Researcher: This site on RNA 2',3'-cyclic phosphodiesterase from Candidatus Azambacteria mixes aromatic side chains with arginines and acids. How can a nanobody cover the greasy parts while satisfying the charges?

The target: MYMTKRLFVSIALPIEWQDVLMNYCEQFPLKDVRWTSKENIHITACFLGDAEEERTGEIKEKLKELCVRTAPFSLAFEKISFAPPGMQARMVWAVFEESNAYRRLVEEMQKELQSFLAVEPHKEIIPHATLARFKNPALAQEIDITKTQCALSAFDVRSVELMESRLDPAGVRYEKLETFPLSAYA

The starting nanobody: DVQLVESGGGSVQAGGSLRLSCAASGRTSLFYSLAWFRQAPGKEREFVVAIGWTSGKSSYADSVKGRFTISVDNAKDTVYLQMNSLKPEDTAVYYCAAIVYPDYRYEDADYWGLGTQVTVSS

Predicted starting complex, target first:
Amino acid sequence: MYMTKRLFVSIALPIEWQDVLMNYCEQFPLKDVRWTSKENIHITACFLGDAEEERTGEIKEKLKELCVRTAPFSLAFEKISFAPPGMQARMVWAVFEESNAYRRLVEEMQKELQSFLAVEPHKEIIPHATLARFKNPALAQEIDITKTQCALSAFDVRSVELMESRLDPAGVRYEKLETFPLSAYA
Amino acid sequence: DVQLVESGGGSVQAGGSLRLSCAASGRTSLFYSLAWFRQAPGKEREFVVAIGWTSGKSSYADSVKGRFTISVDNAKDTVYLQMNSLKPEDTAVYYCAAIVYPDYRYEDADYWGLGTQVTVSS
């Protein structure tokens, strides 16, 4: 029997944004939600799913190769909103503005990793960080969470991280396996 | 909105077969995977099987391995569960569930159907 790891590629937010995002959400009477812990807030660039442990070296080599040819880029904060759009909401997102650089990175990553893992891209690539999940859709109907007191602007994406997701008694925990700098120049 | 409609449930004798369908509608292009869960009277809902919406890769609970087969037809946005060699212990309401943004726990699937009854008599 072989061991598997649940893997994803993430973009970290600036550390100071964690408190700003959580403090913004605390202004609203969001009842019965499951909050992402502050240290776990991130943007998922690519969800790889369950991968055999022996294959993490191949994944790391592909990520390194991609990242050395990718320039750092900026992501601009747009809003906090209920998500997903166009459906009954189940989540609260920090949403970022469309970025051609982000889209290309995500598409290239999915293409390079597809031969190892069964990951298929969503048609719509929306840069976001999940802040909460909930089961009662009435929350989104009763609360206007889109007020703009969240004074975040933009940050530079200078690396991506290969992460392992673990579930333990205290909840989901993420472990960073490796950081990959975006080291091309624009 | 997302809708999941299960069908194909019914009554069968032990050793028999049934084929369940889950027809999905709405923004199915966002689905990561679909899963079947089941719940017998007086018991907690339990995971049965999941399938990657695009990849077709599947993962089965130990209790159904070798007897149940899941498949997806993306042209029809429909998932099928072929259940063979049915046992009385398989008696339950079977629910289809969609996972759109996985958070690494299947019990937190994002959207659920209303279920279809499967009854296996001895």
């Amino acid at each position: 029997m072989y061991m598997t790891k649940r893997l994803f590629v993430s973009i970290a937010l600036p550390i100071e944004w964690q408190d700003v995002l959580m403090n913004y959400c605390e202004q609203f009477p969001l009842k019965d939600v499951r909050w992402t812990s502050k240290e776990n807030i991130h943007i998922t660039a690519c969800f790889l799913g369950d991968a055999e442990e022996e294959r993490t070296g191949e994944i790391k080599e592909k990520l390194k190769e991609l990242c050395v040819r990718t320039a750092p880029f900026s992501l601009a904060f747009e809003k906090i909103s209920f998500a997903p759009p166009g459906m009954q909401a189940r989540m609260v997102w920090a949403v970022f503005e469309e970025s051609n650089a982000y889209r290309r990175l995500v598409e290239e990553m999915q293409k390079e990793l597809q031969s190892f893992l069964a990951v298929e891209p969503h048609k719509e690539i929306i840069p976001h960080a999940t802040l909460a999940r909930f089961k009662n859709p009435a929350l989104a109907q009763e609360i206007d969470i889109t007020k703009t007191q969240c004074a975040l602007s933009a940050f530079d994406v200078r690396s991506v991280e290969l992460m392992e997701s673990r579930l333990d008694p205290a909840g989901v925990r993420y472990e960073k396996l490796e950081t990959f700098p975006l080291s091309a120049y624009a | 909105d997302v809708q999941l409609v299960e069908s194909g449930g019914g009554s069968v004798q032990a050793g028999g077969s049934l084929r369940l369908s889950c027809a999905a509608s709405g923004r199915t292009s966002l689905f990561y995977s679909l899963a079947w869960f089941r719940q017998a009277p007086g018991k907690e809902r339990e995971f049965v099987v999941a399938i990657g919406w695009t990849s077709g890769k599947s993962s089965y609970a130990d209790s159904v391995k070798g007897r149940f087969t899941i498949s997806v037809d993306n042209a029809k946005d429909t998932v099928y569960l072929q259940m063979n060699s049915l046992k009385p212990e398989d008696t339950a309401v079977y629910y289809c569930a969609a996972i759109v943004y996985p958070d690494y726990r299947y019990e937190d699937a994002d959207y659920w159907g209303l279920g279809t009854q499967v009854t296996v008599s001895s």

Modeller: All structures and binding effects here are computed, not measured, and may be mistaken. Numbering runs sequentially along each chain, without an antibody scheme. Each design edits the parent sequence, the best nanobody so far.

Researcher: I'm tempted to drop Y32→P, in CDR1. Would I miss a better binder?

Modeller: Yes, predicted binding is far better, so it becomes the parent sequence. The tyrosine only grazes the target's F47, whereas proline rests against E120, P121 and H122. The binder's S33 and S55 gain hydrogen bonds to E120, suggesting a better fit along that target loop.

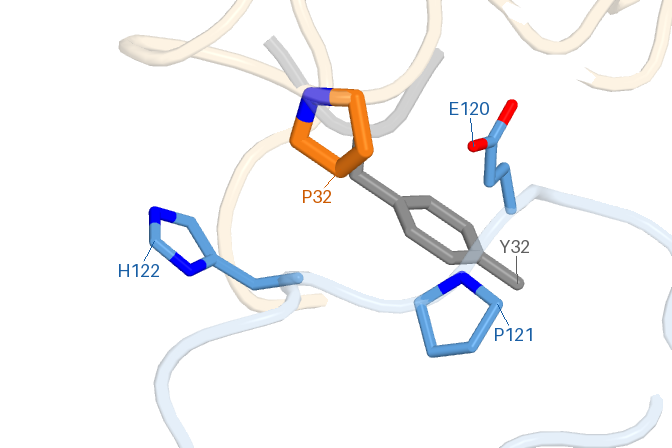
Y32→P beside target E120, P121 and H122, with the old side chain gray, the new orange and target residues blue. In every panel, a dashed line is a polar contact in that particular model; the text counts only contacts that most of the models share.

Researcher: What's the binding outcome of S33→A with Y101→D?

Modeller: A large predicted reduction, with no reliable pose. S33 bonds to the target's E120 backbone, while Y101, in CDR3, nestles among target P84, W93, H122 and H128. Losing a hydroxyl and putting charge among those rings could both hurt.

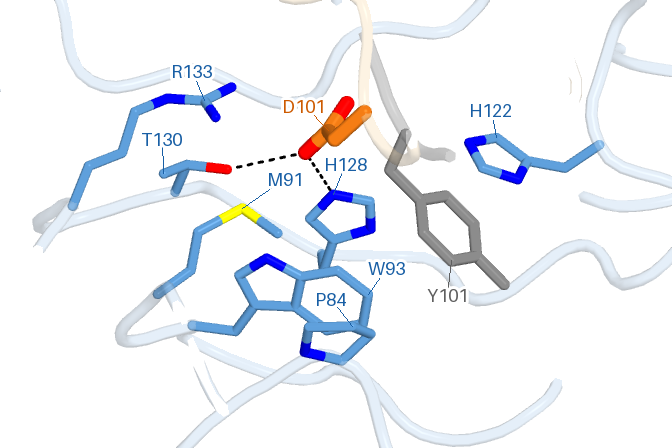
Y101→D among target P84, W93, H122 and H128.

Researcher: Is E107→D, in CDR3, an improvement or a regression?

Modeller: A predicted regression. The salt bridge to the target's R6 survives, but binder Y101, D103 and Y104 lose hydrogen bonds. Perhaps the shorter acid tugs the loop out of place.

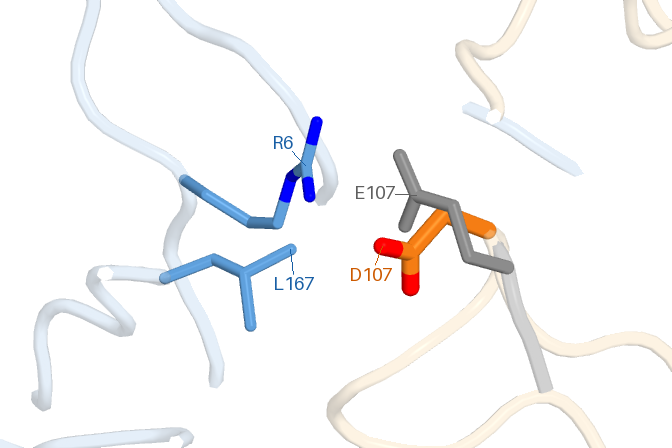
E107→D with target R6 and L167.

Researcher: Does Y101→L with R105→F weaken binding?

Modeller: Yes, severely in the prediction, and no convincing pose emerges. Leucine lacks the ring and hydroxyl of Y101, which hydrogen-bonds to target H122 and the E124 backbone. Phenylalanine replaces an arginine lying against the target's R6. Neither edit can be blamed alone.

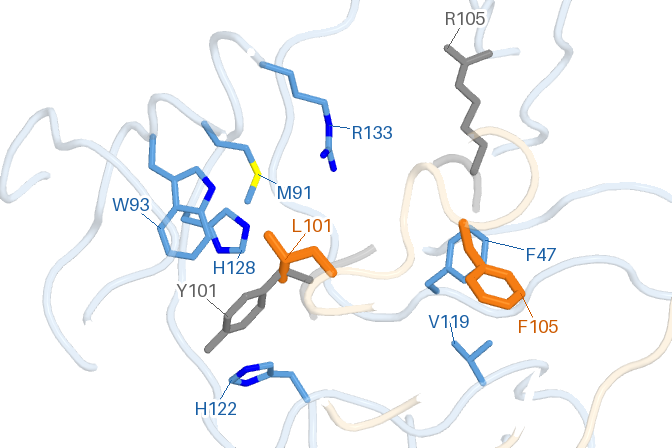
Y101→L and R105→F near target F47, W93, H122 and H128.

Researcher: Assess whether E107→T damages binding.

Modeller: It does; modelled binding suffers. Threonine loses the salt bridge to target R6 and finds no lasting replacement. Taken with the aspartate result, this suggests that both charge and reach matter.

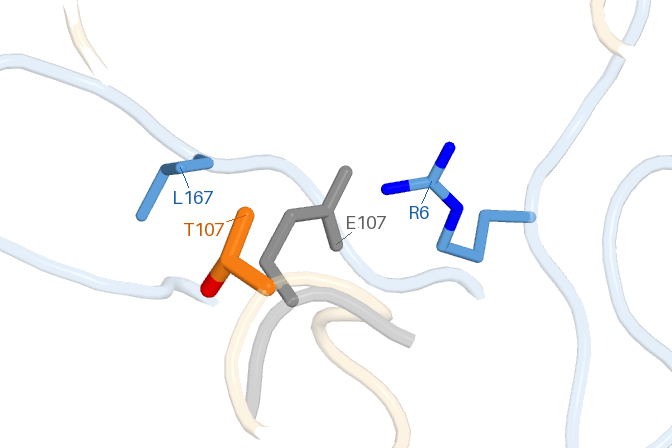
E107→T with target R6 and L167.

Researcher: Would dropping R105→G mean missing a better binder?

Modeller: Yes, it is predicted to bind better and becomes the parent sequence. The arginine touches target R6 but also sits near R34, another positive charge. Glycine only brushes R6 and F47, while binder P102 gains contact with target V119, and binder E107 with L167. Relieved repulsion is a plausible cause.

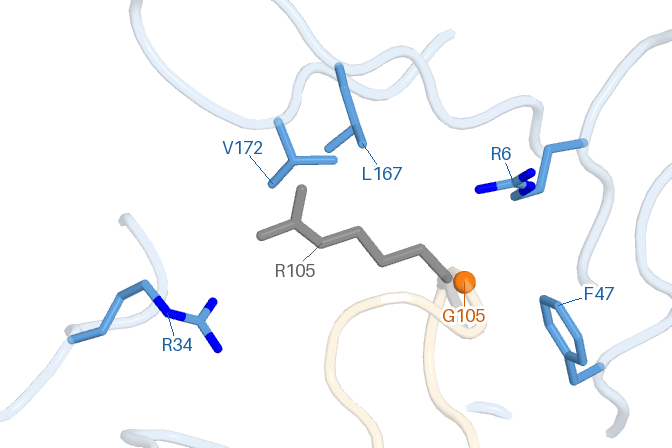
R105→G near target R6, R34 and F47.

Researcher: What does Y104→H do to binding?

Modeller: No meaningful shift is predicted, so the parent sequence stays. Either CDR3 ring fits against target F8, V172 and Y174. Histidine trades a hydrogen bond to R34 for one to Y174, apparently an even exchange.

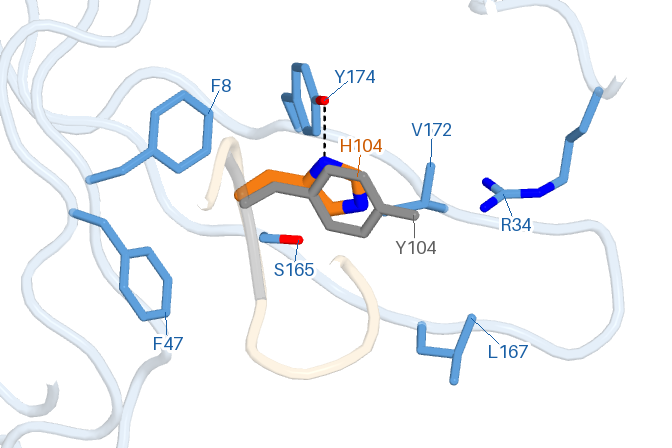
Y104→H among target F8, R34, V172 and Y174.

Researcher: Is Y101→H with D103→M an improvement or a regression?

Modeller: A large predicted regression, without a dependable pose. Histidine shrinks the ring beside target W93, and methionine cannot reproduce the aspartate's side-chain hydrogen bonds to target H42 and T44. This design cannot separate those effects.

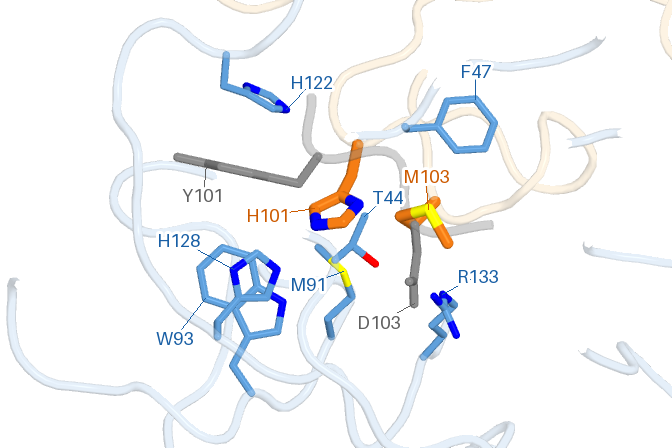
Y101→H and D103→M near target T44, W93, H122 and H128.

Researcher: Does L30→H, in CDR1, weaken binding?

Modeller: No, predicted binding looks unaffected, and the parent sequence keeps leucine. Both residues lean on the target's M87 and bond to H122 through their backbone, which may explain the tolerance.

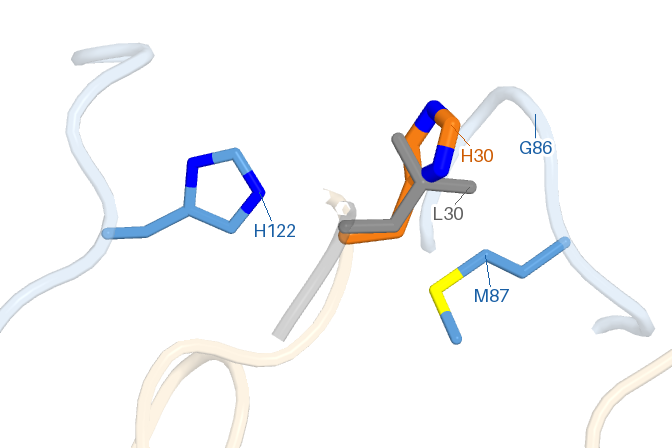
L30→H near target G86, M87 and H122.

Researcher: Assess whether Y101→H alone damages binding.

Modeller: It does; computed binding declines. Histidine still touches target W93, H122 and H128, but loses P84 and the hydrogen bonds to H122 and E124. Tyrosine's longer reach seems useful. A pose survives here, suggesting that D103→M deepened the earlier loss.

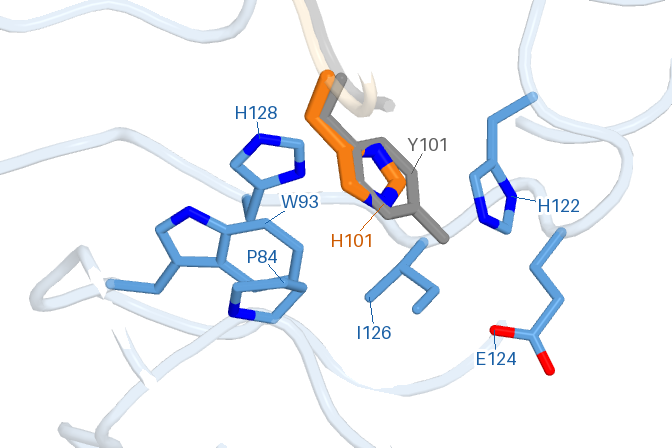
Y101→H among target P84, W93, H122, E124 and H128.

Researcher: Suppose I drop P32→Y with Y104→H. Would I miss a better binder?

Modeller: Yes, the pair improves predicted binding and becomes the parent sequence. The restored Y32 keeps proline's contact with target E120 and H122, and adds hydrogen bonds to the F47 and E120 backbones. H104 again bonds to target Y174 instead of R34. Since Y104→H alone was neutral, the gain probably comes from Y32 or the combination. Tyrosine made little contact here at the start, so its value seems to depend on the rest of the binder.

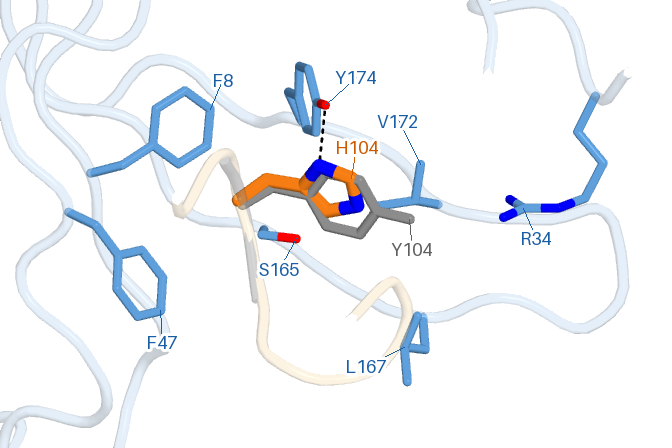
Y104→H, from the paired edit, among target F8, R34, V172 and Y174.

Researcher: What's the binding outcome of E107→Y?

Modeller: A predicted reduction. The salt bridge to target R6 disappears, and tyrosine finds no stable partner. New backbone hydrogen bonds elsewhere apparently fail to compensate.

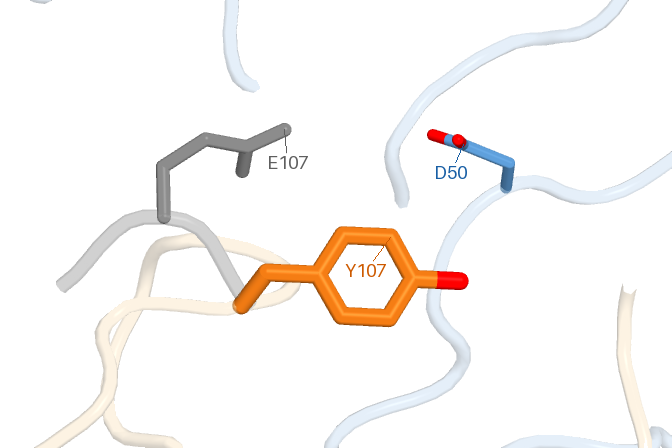
E107→Y with target D50, the old binder laid onto the new pose.

Researcher: Is K57→R, in CDR2, an improvement or a regression?

Modeller: Neither; it is predicted to perform on par, so lysine stays. Both bond to the target's Q114 backbone and lie against A118. Arginine also reaches the L117 backbone, without evident benefit.

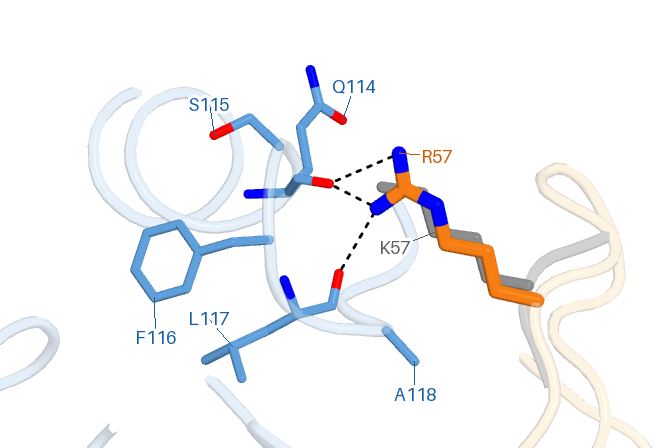
K57→R beside target Q114, L117 and A118.

Researcher: Does D108→Y, in CDR3, weaken binding?

Modeller: Yes, the predicted loss is large. Aspartate forms a salt bridge with target R34 and a backbone hydrogen bond to R133. Tyrosine merely rests against these arginines, and bulk seems a poor substitute for complementary charge.

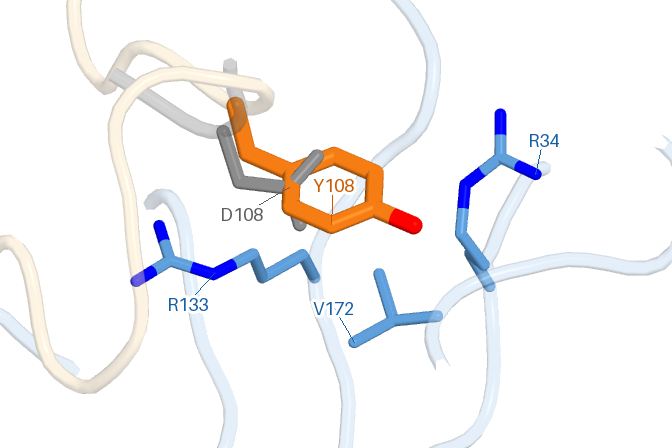
D108→Y near target R34, R133 and V172.

Researcher: Assess whether S55→P, in CDR2, damages binding.

Modeller: It does; modelled binding suffers greatly. Serine bonds to target E120 through both side chain and backbone. Proline has neither a hydroxyl nor a backbone NH, and keeps no steady contact. Binder Y32 and T54 also lose hydrogen bonds to E120, suggesting a disrupted network.

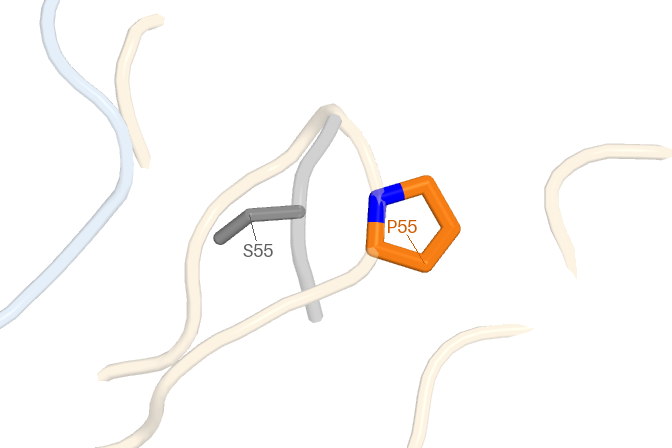
S55→P, the old binder laid onto the new pose, with no target residue close enough to draw.

Researcher: Which design is best overall?

Modeller: The one from P32→Y with Y104→H. It differs from the start only by Y104→H and R105→G, yet its predicted binding is far better, with a confidently modelled interface.

Its sequence: DVQLVESGGGSVQAGGSLRLSCAASGRTSLFYSLAWFRQAPGKEREFVVAIGWTSGKSSYADSVKGRFTISVDNAKDTVYLQMNSLKPEDTAVYYCAAIVYPDHGYEDADYWGLGTQVTVSS

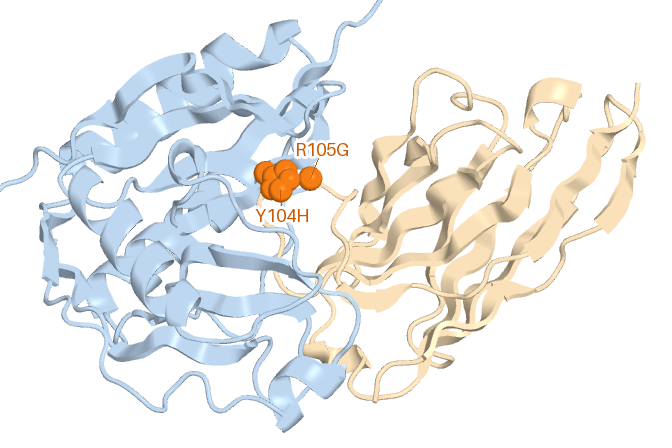
The final complex, target pale blue and binder pale orange, with the side chains changed from the start as orange spheres.

Researcher: So what does this target want from a binder?

Modeller: The predictions favor an acidic CDR3 with well-placed rings. Binder E107 offers a long acid to target R6, D108 pairs with R34, and D103 meets H42, T44 and R133. Binder position 101 prefers tyrosine against target W93, H122 and H128, while 104 accepts tyrosine or histidine beside F8 and Y174. Glycine suits 105 better than arginine.

Outside CDR3, they favor hydrogen-bond donors around the target's E120, notably binder S55, with tyrosine or proline at 32 depending on context. Binder positions 30 and 57 tolerate the substitutions tried. They argue against positive charge near target R34, shortening or neutralizing E107, replacing D108 or Y101, and proline at 55.